# Side-chain replacements in a nanobody designed against a Cupriavidus transposase

The target was an IS116/IS110/IS902 family transposase from Cupriavidus.

Target sequence, possibly a single domain of the protein: MVLARFALQIRPPARPLPDEAQREFADLLDRRSQLVAMRAQEKAWVATAPPVALKSLKEHIAWLDARIKSHDIDMTHKLRTSDVWKNKVELLDSMPT

Starting nanobody, numbered sequentially rather than by an antibody scheme: EVQLLESGGGLVQPGGSLRLSCAASGFTFFFYAMSWVRQAPGKGPEWVSGISVDGGSTYYADSVKGRFTISRDNSKNTLYLQMNSLRAEDTAVYYCARDFGPGGPYTPDIDYRGQGTLVTVSS

Folding the sequences together gives this model.
């Protein structure tokens, strides 16, 4: 009896429309810009920071570096796997992994 | 590998104009802000101009503001510097530079630069 109740709806989710994919990519670029701006501000504060603040500033910069790197990997993956975005990938001789 | 190839330098008279180009390859160009840096003979490097990833924000050193225009074409992976009203003190090697920062107003965070193109402003 339980198996009959779990006969599944079979339609996979539709992939995003082209305009929606462009908007998502623009949002990802905006987030990258925000992360980069935060990193720049933290680096500016390092120049005048008292010794007690240096550890936390440097740790936050390291976290931002890692986040930007993972974000770029995700965006690069989307560029390589999206039919809408594939033309942009052809302009690149090589991409960092 | 990251490559930045500048072109368009040359000899020009004072008051003249010149357009520099920079062809970028080996990285995703539109992820990065870009800058122009110049180095005059016997002097240290000087940041000239910066541009955001989408080209929406542009920044200039006071010495070139109003005379130089930075632009980019992300579909062609190319950075430009239009230089008008050139002066003798603009004589320098001009470098295209990848900026890990936002392109301004903070100090640029250059991680790669090209070989440079020489601009000589002389009668």
């Amino acid at each position: 009896m339980v198996l009959a109740r779990f006969a599944l709806q079979i339609r996979p989710p539709a992939r995003p429309l082209p305009d929606e994919a462009q908007r998502e990519f623009a949002d990802l670029l905006d987030r990258r810009s925000q992360l980069v701006a935060m990193r720049a501000q933290e680096k500016a504060w390092v120049a005048t920071a008292p010794p007690v603040a240096l550890k936390s500033l440097k740790e936050h910069i390291a976290w931002l570096d890692a986040r930007i790197k993972s974000h770029d990997i995700d965006m690069t993956h989307k560029l390589r796997t999206s039919d809408v975005w594939k033309n942009k990938v052809e302009l690149l001789d090589s991409m960092p992994t | 590998e990251v490559q930045l190839l500048e072109s368009g330098g040359g000899l020009v008279q004072p008051g003249g104009s010149l357009r520099l180009s920079c062809a970028a390859s080996g990285f995703t160009f539109f992820f990065y802000a870009m800058s122009w840096v110049r180095q005059a003979p016997g002097k240290g490097p000087e940041w000239v101009s910066g541009i955001s990833v989408d080209g929406g924000s542009t920044y200039y050193a006071d010495s070139v503001k109003g005379r130089f225009t930075i632009s980019r074409d992300n579909s062609k992976n190319t950075l430009y510097l239009q230089m008008n009203s050139l002066r003798a003190e603009d004589t320098a090697v001009y470098y295209c530079a990848r900026d890990f920062g936002p392109g301004g107003p903070y100090t640029p965070d250059i991680d790669y630069r090209g070989q440079g193109t020489l601009v000589t402003v002389s009668s």

All structures and binding effects described here were computed, and would need experiments to confirm them.

## 1. Phenylalanine 31 to tyrosine

In the binder's CDR1 loop, Phe31 rested against target Leu29, Arg32, Asp72, Met75 and Leu79, and its backbone hydrogen-bonded to Arg32. Relative to the starting design, tyrosine was predicted to strongly disfavor complex formation. The variant could not be placed reliably on the target. Tyrosine adds only a hydroxyl, so the site may have lacked room or a hydrogen-bonding partner for it. The starting design remained the incumbent, the best so far.

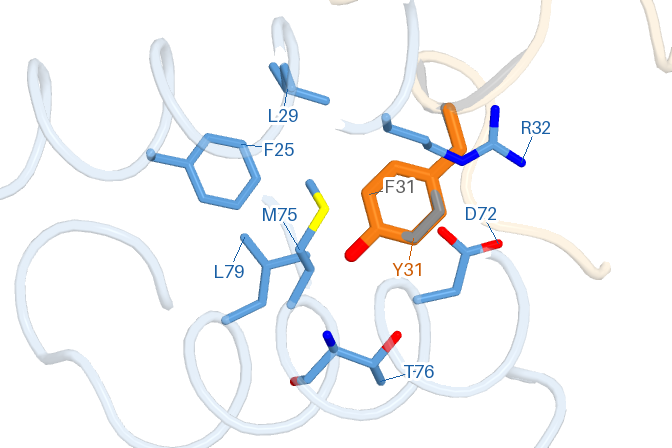
Phenylalanine 31 to tyrosine on the earlier design's pose, with the old side chain gray, the new one orange and target residues, including Leu29, Arg32 and Met75, blue. Dashes in these pictures mark polar contacts in a single prediction; the text counts only contacts that most of the models share.

## 2. Valine 53 to asparagine

Val53, in the binder's CDR2, only grazed target Ser33. The modelled interaction of the asparagine variant gained strength over the incumbent, and the replacement was carried forward. Asn53 made the same marginal contact, so the contacts did not explain the gain. A polar amide may simply have suited the edge of the interface better than a hydrophobic group.

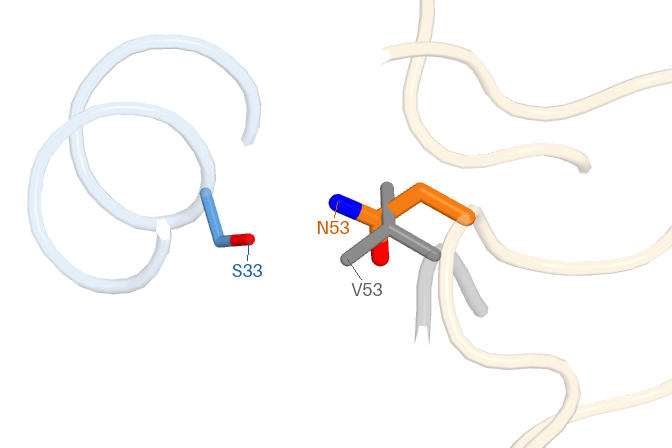
Valine 53 to asparagine, beside target Ser33.

## 3. Glycine 101 to arginine

Gly101, in the binder's CDR3, lightly brushed target Val36. Arginine was expected to weaken the complex greatly, and glycine stayed. No dependable binding geometry emerged. A long, charged side chain may have been hard to accommodate where the loop passed a hydrophobic spot on the target helix.

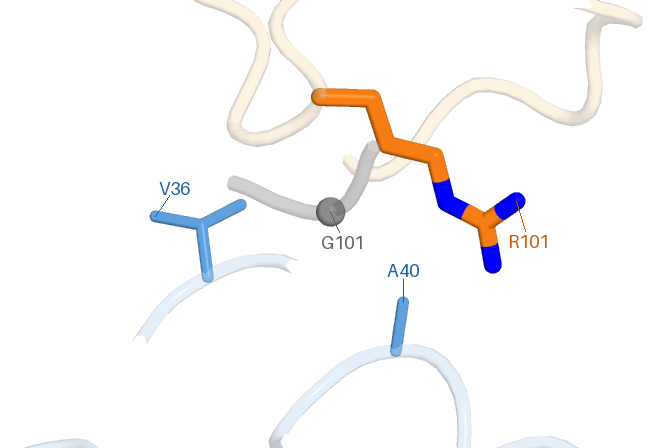
Glycine 101 to arginine, with target Val36 and Ala40.

## 4. Glycine 101 to proline

This design put proline in place of binder Gly101, which lay just within reach of target Val36. Compared with the incumbent, the replacement was computed to disfavor complex formation severely and was dropped. Its position on the target was uncertain. Proline restricts the backbone and removes its amide hydrogen, so the loop may have needed a conformation that glycine allows.

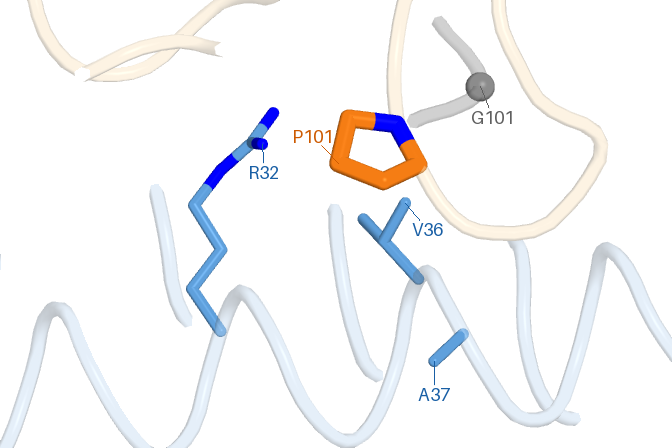
Glycine 101 to proline, laid onto the earlier design's pose near target Arg32, Val36 and Ala37.

## 5. Phenylalanine 31 to tyrosine

With Asn53 now present, tyrosine replaced binder Phe31, whose ring sat among target Leu29, Arg32, Asp72, Met75 and Leu79. The variant's predicted interaction lost much of its strength against the incumbent, so phenylalanine was retained. As in design 1, there was no trustworthy pose. The same result with either residue at binder position 53 suggested a local problem with the hydroxyl.

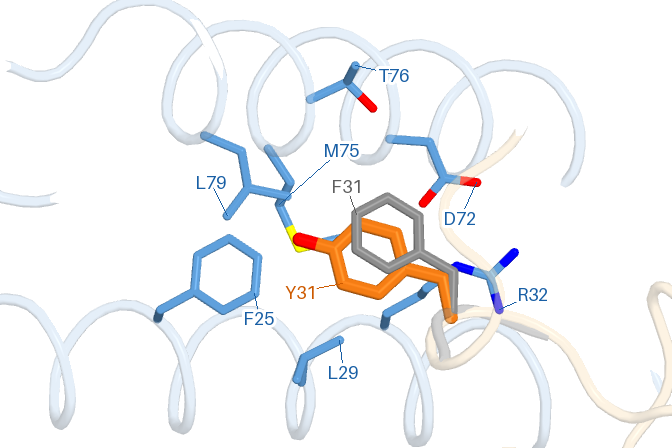
Phenylalanine 31 to tyrosine, overlaid on the earlier design's pose among target Leu29, Arg32, Asp72, Met75 and Leu79.

## 6. Glycine 101 to tryptophan

Here binder Gly101, with its faint contact to target Val36, became tryptophan. The replacement was expected to leave the complex far weaker and was not kept. The model could not settle on a placement. Since charged, cyclic and aromatic residues had all fared badly, the likeliest requirement was glycine's small size, its backbone freedom, or both.

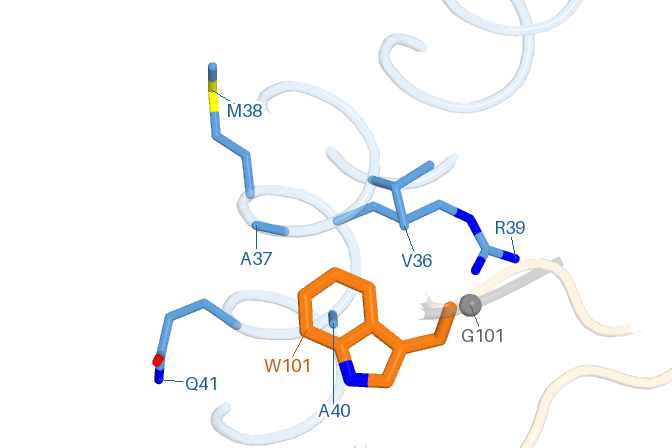
Glycine 101 to tryptophan on the earlier design's pose, alongside target residues Val36 through Gln41.

## 7. Aspartate 109 to valine

Asp109, in the binder's CDR3, formed salt bridges with target Arg39 and Lys43. Relative to the incumbent, valine seemed in the prediction to disfavor complex formation heavily, and aspartate stayed. No reliable contacts could be assigned. Valine has no carboxylate, so it probably left this positively charged patch of the target without a counter-charge.

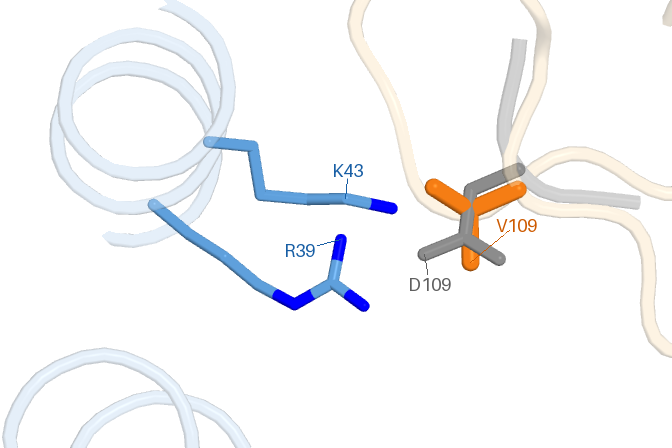
Aspartate 109 to valine, superimposed on the earlier design's pose with target Arg39 and Lys43.

## 8. Aspartate 109 to tyrosine

Tyrosine next replaced binder Asp109, the ionic partner of target Arg39 and Lys43. The computed interaction fell far below that of the incumbent, which was retained. The binding arrangement was again unresolved. Tyrosine can form hydrogen bonds but, like valine, is neutral, so together the designs pointed to negative charge as the feature that mattered.

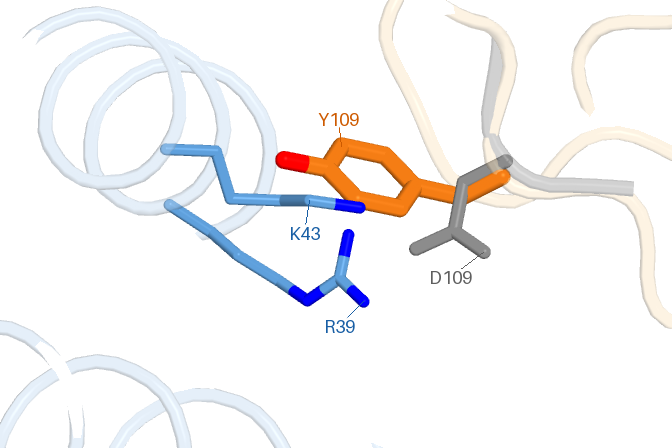
Aspartate 109 to tyrosine on the earlier design's pose, next to target Arg39 and Lys43.

## 9. Threonine 28 to isoleucine

Thr28, in the binder's CDR1, had leaned on target Leu92 in the starting design, but in the incumbent it only skimmed target Thr76 and Leu79. Isoleucine was expected to strengthen the complex, and it joined Asn53 in the new incumbent.

Ile28 packed against Thr76 and Leu79, and the binder shifted on the target. Isoleucine keeps threonine's branched shape while trading the hydroxyl for a larger hydrocarbon group, which probably filled the gap to this largely nonpolar surface.

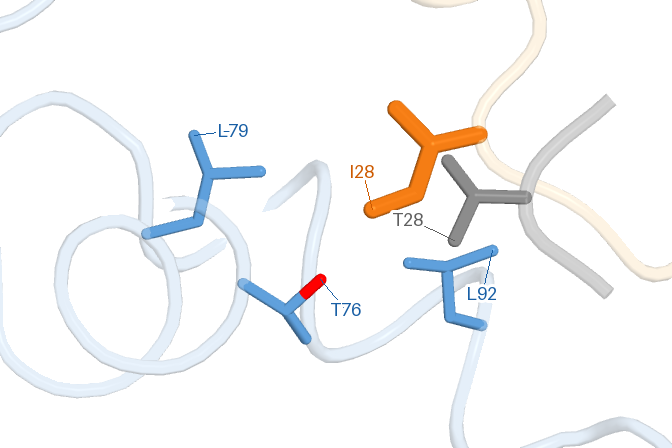
Threonine 28 to isoleucine, with target Thr76, Leu79 and Leu92.

## 10. Phenylalanine 30 to arginine

Phe30, in the binder's CDR1, lay against target Phe25, Leu29 and Leu79. Set against the incumbent, arginine was predicted to disfavor complex formation sharply and was discarded. The variant had no well-defined pose. The old ring's partners were all hydrophobic, and burying a charge among them would probably have cost favorable interactions with water for little return.

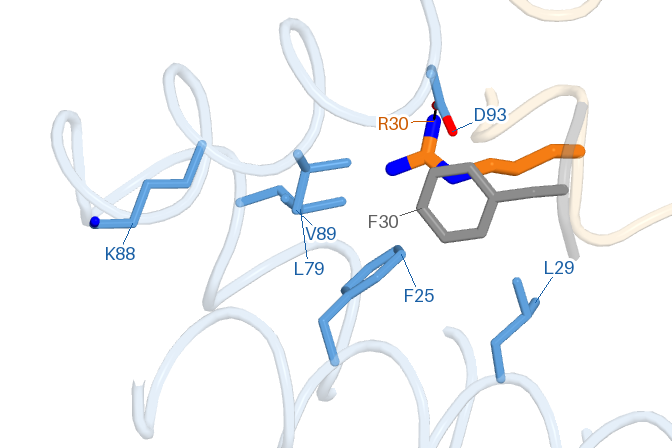
Phenylalanine 30 to arginine, with target residues including Phe25, Leu29 and Leu79.

## 11. Phenylalanine 100 to isoleucine

Phe100, in the binder's CDR3, pressed against target Arg39 and Ile68. The isoleucine variant's modelled interaction gained strength over the incumbent, and Ile100 was carried forward with Ile28 and Asn53.

The ring's packing gave way to a hydrogen bond from the Ile100 backbone to target Arg39. The pose moved, and binder Asp109 lost its salt bridge to that arginine. A smaller, branched side chain may have let the backbone approach the helix more favorably, although the shift made a single cause hard to assign.

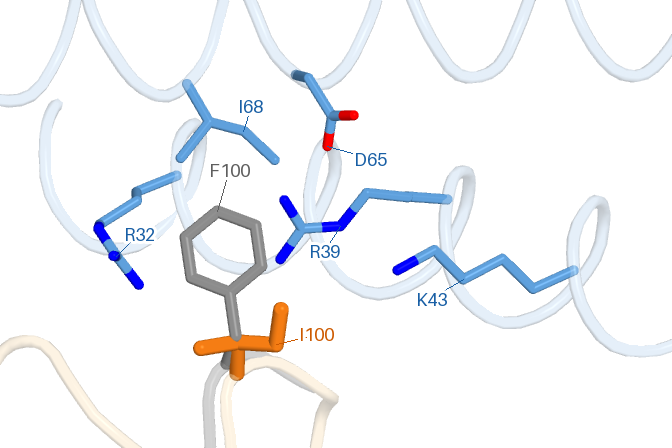
Phenylalanine 100 to isoleucine, with target residues including Arg39, Lys43 and Ile68.

## 12. Phenylalanine 27 to tryptophan

Phe27, in the binder's CDR1, made only glancing contact with Ser94 in a target loop. Tryptophan was expected to leave the complex essentially unchanged, so the incumbent stood. Trp27 found no consistent partner on the target, which suggested that neither ring contributed much to the interface.

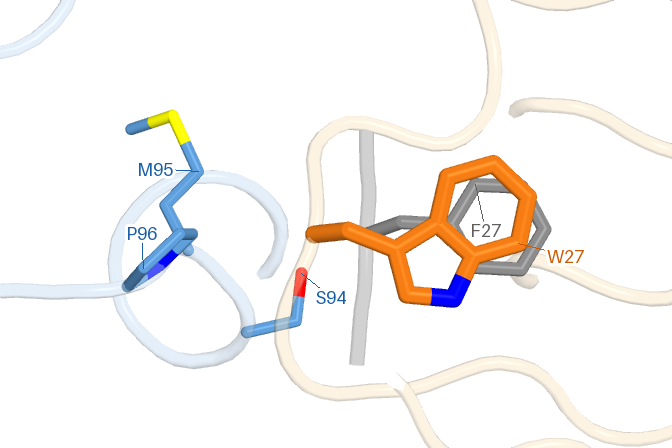
Phenylalanine 27 to tryptophan, near target Ser94, Met95 and Pro96.

## 13. Phenylalanine 30 to isoleucine

This design placed isoleucine where binder Phe30 met target Phe25, Leu29 and Leu79. Relative to the incumbent, the replacement seemed to leave predicted complex formation about the same, and Phe30 was kept.

Ile30 held on to Phe25 but no longer packed against the leucines. Read alongside the arginine design, this suggested that hydrophobic character mattered more here than an aromatic ring or its full reach.

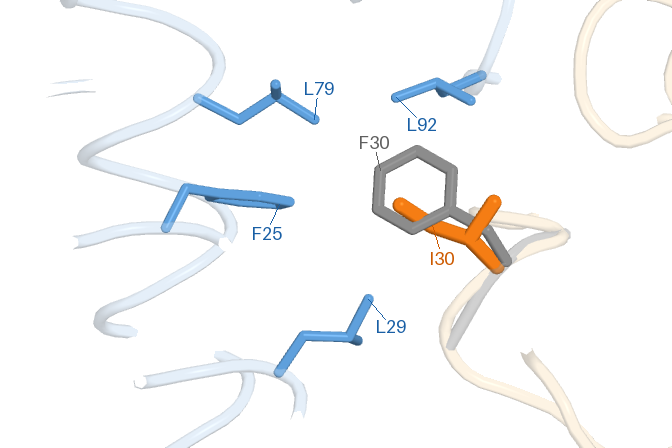
Phenylalanine 30 to isoleucine, with target Phe25, Leu29, Leu79 and Leu92.

## 14. Glycine 26 to asparagine

Gly26, in the binder's CDR1, scarcely reached target Ser94. The asparagine variant's computed interaction kept roughly the strength of the incumbent, which stayed in place. Asn26 brushed target Ser94 and Met95 without engaging either firmly. Unlike binder Gly101, this glycine apparently had room for a side chain, though the amide gained little from it.

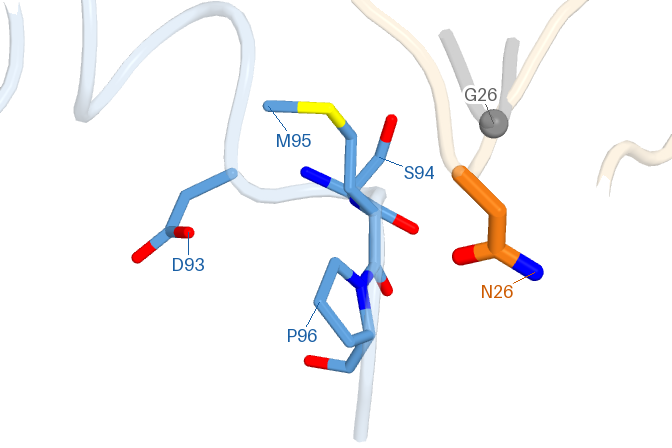
Glycine 26 to asparagine, beside target Asp93, Ser94, Met95 and Pro96.

## 15. Proline 102 to alanine

Pro102, in the binder's CDR3, nestled against target Val36 and Ala40. Alanine was expected to weaken the complex drastically, and proline was retained.

Ala102 kept only a slight contact with Val36, and binder Tyr106 also lost its packing against target Ala40 and Gln41. The proline ring probably both covered a nonpolar patch of the helix and held the loop in shape, which would explain effects beyond the replaced residue.

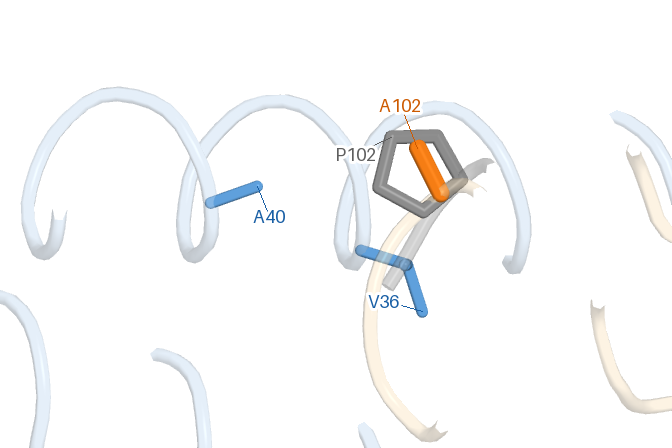
Proline 102 to alanine, with target Val36 and Ala40.

## 16. Isoleucine 100 to tyrosine

Binder Ile100 hydrogen-bonded through its backbone to target Arg39. Compared with the incumbent, tyrosine was predicted to disfavor complex formation, so isoleucine stayed.

Tyr100 packed against target Arg39 and Ile68, as phenylalanine had, and binder Asp109 regained its salt bridge to Arg39, but the backbone hydrogen bond disappeared. Both aromatic residues thus gave similar contacts and both trailed isoleucine. The arrangement with the backbone bond was plausibly worth more than the ring packing and the restored salt bridge.

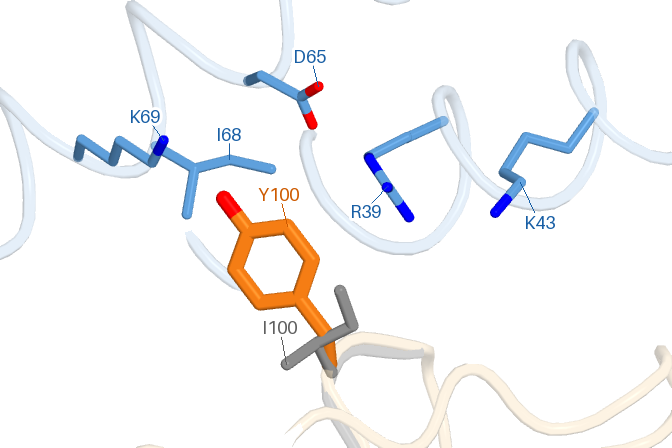
Isoleucine 100 to tyrosine, with target residues including Arg39, Lys43 and Ile68.

## 17. Tyrosine 106 to leucine

Tyr106, in the binder's CDR3, lay across target Ala40, Gln41 and Ala44 and hydrogen-bonded to Gln41. The leucine variant's predicted interaction was about as strong as the incumbent's, and tyrosine was kept.

Leu106 made no lasting contact with the target, so the contacts did not account for this tolerance. Tyr106 may have contributed less than its appearance implied, in which case its lost packing was probably not the main problem in design 15.

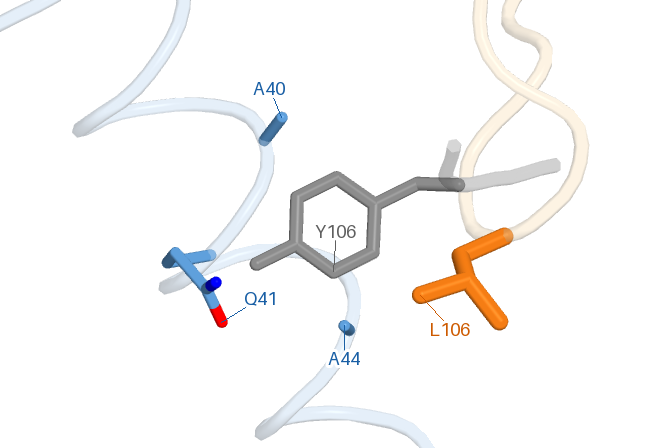
Tyrosine 106 to leucine, with target Ala40, Gln41 and Ala44.

## The final design

The best design overall was design 11, which combined threonine 28 to isoleucine, valine 53 to asparagine and phenylalanine 100 to isoleucine. It was predicted to bind far better than the starting nanobody, with moderate confidence in the modelled interface.

Final sequence: EVQLLESGGGLVQPGGSLRLSCAASGFIFFFYAMSWVRQAPGKGPEWVSGISNDGGSTYYADSVKGRFTISRDNSKNTLYLQMNSLRAEDTAVYYCARDIGPGGPYTPDIDYRGQGTLVTVSS

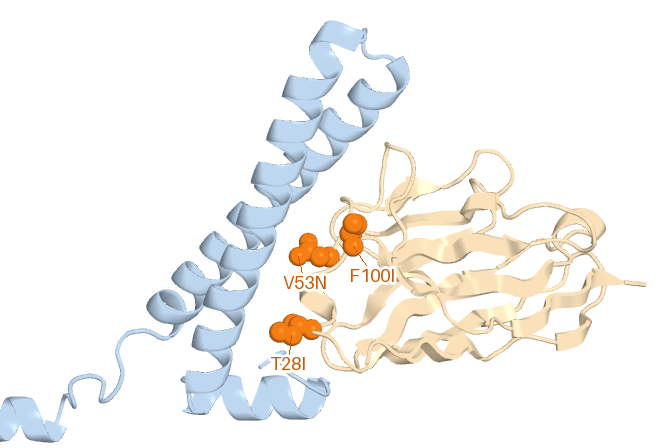
The whole final complex, with the target pale blue, the binder pale orange and the replaced side chains Ile28, Asn53 and Ile100 as orange spheres.

## What this target wants from a binder

In CDR1, the predictions favored hydrophobic side chains facing the helical surface around target Phe25, Leu29, Met75, Thr76 and Leu79. Binder position 31 called for phenylalanine, with even an added hydroxyl poorly tolerated. Position 30 accepted phenylalanine or isoleucine but not arginine, and position 28 did better with isoleucine than threonine. In CDR2, asparagine was preferred to valine at position 53, for reasons the contacts left open.

In CDR3, the predictions favored Gly101 and Pro102 against target Val36 and Ala40, probably for both fit and loop shape. Binder position 100 did best with isoleucine, its backbone bonded to target Arg39. Position 109 appeared to need the negative charge of aspartate, which paired with target Lys43 in the final design. The changes to avoid in this loop were replacing that glycine or proline, neutralizing the aspartate, and returning an aromatic ring to position 100.

The replacements tried at binder positions 26, 27 and 106 made little predicted difference. Contacts alone were therefore an imperfect guide: binder Tyr106 looked well engaged yet could be exchanged for leucine, whereas Gly101 hardly met the target and tolerated none of the replacements tried.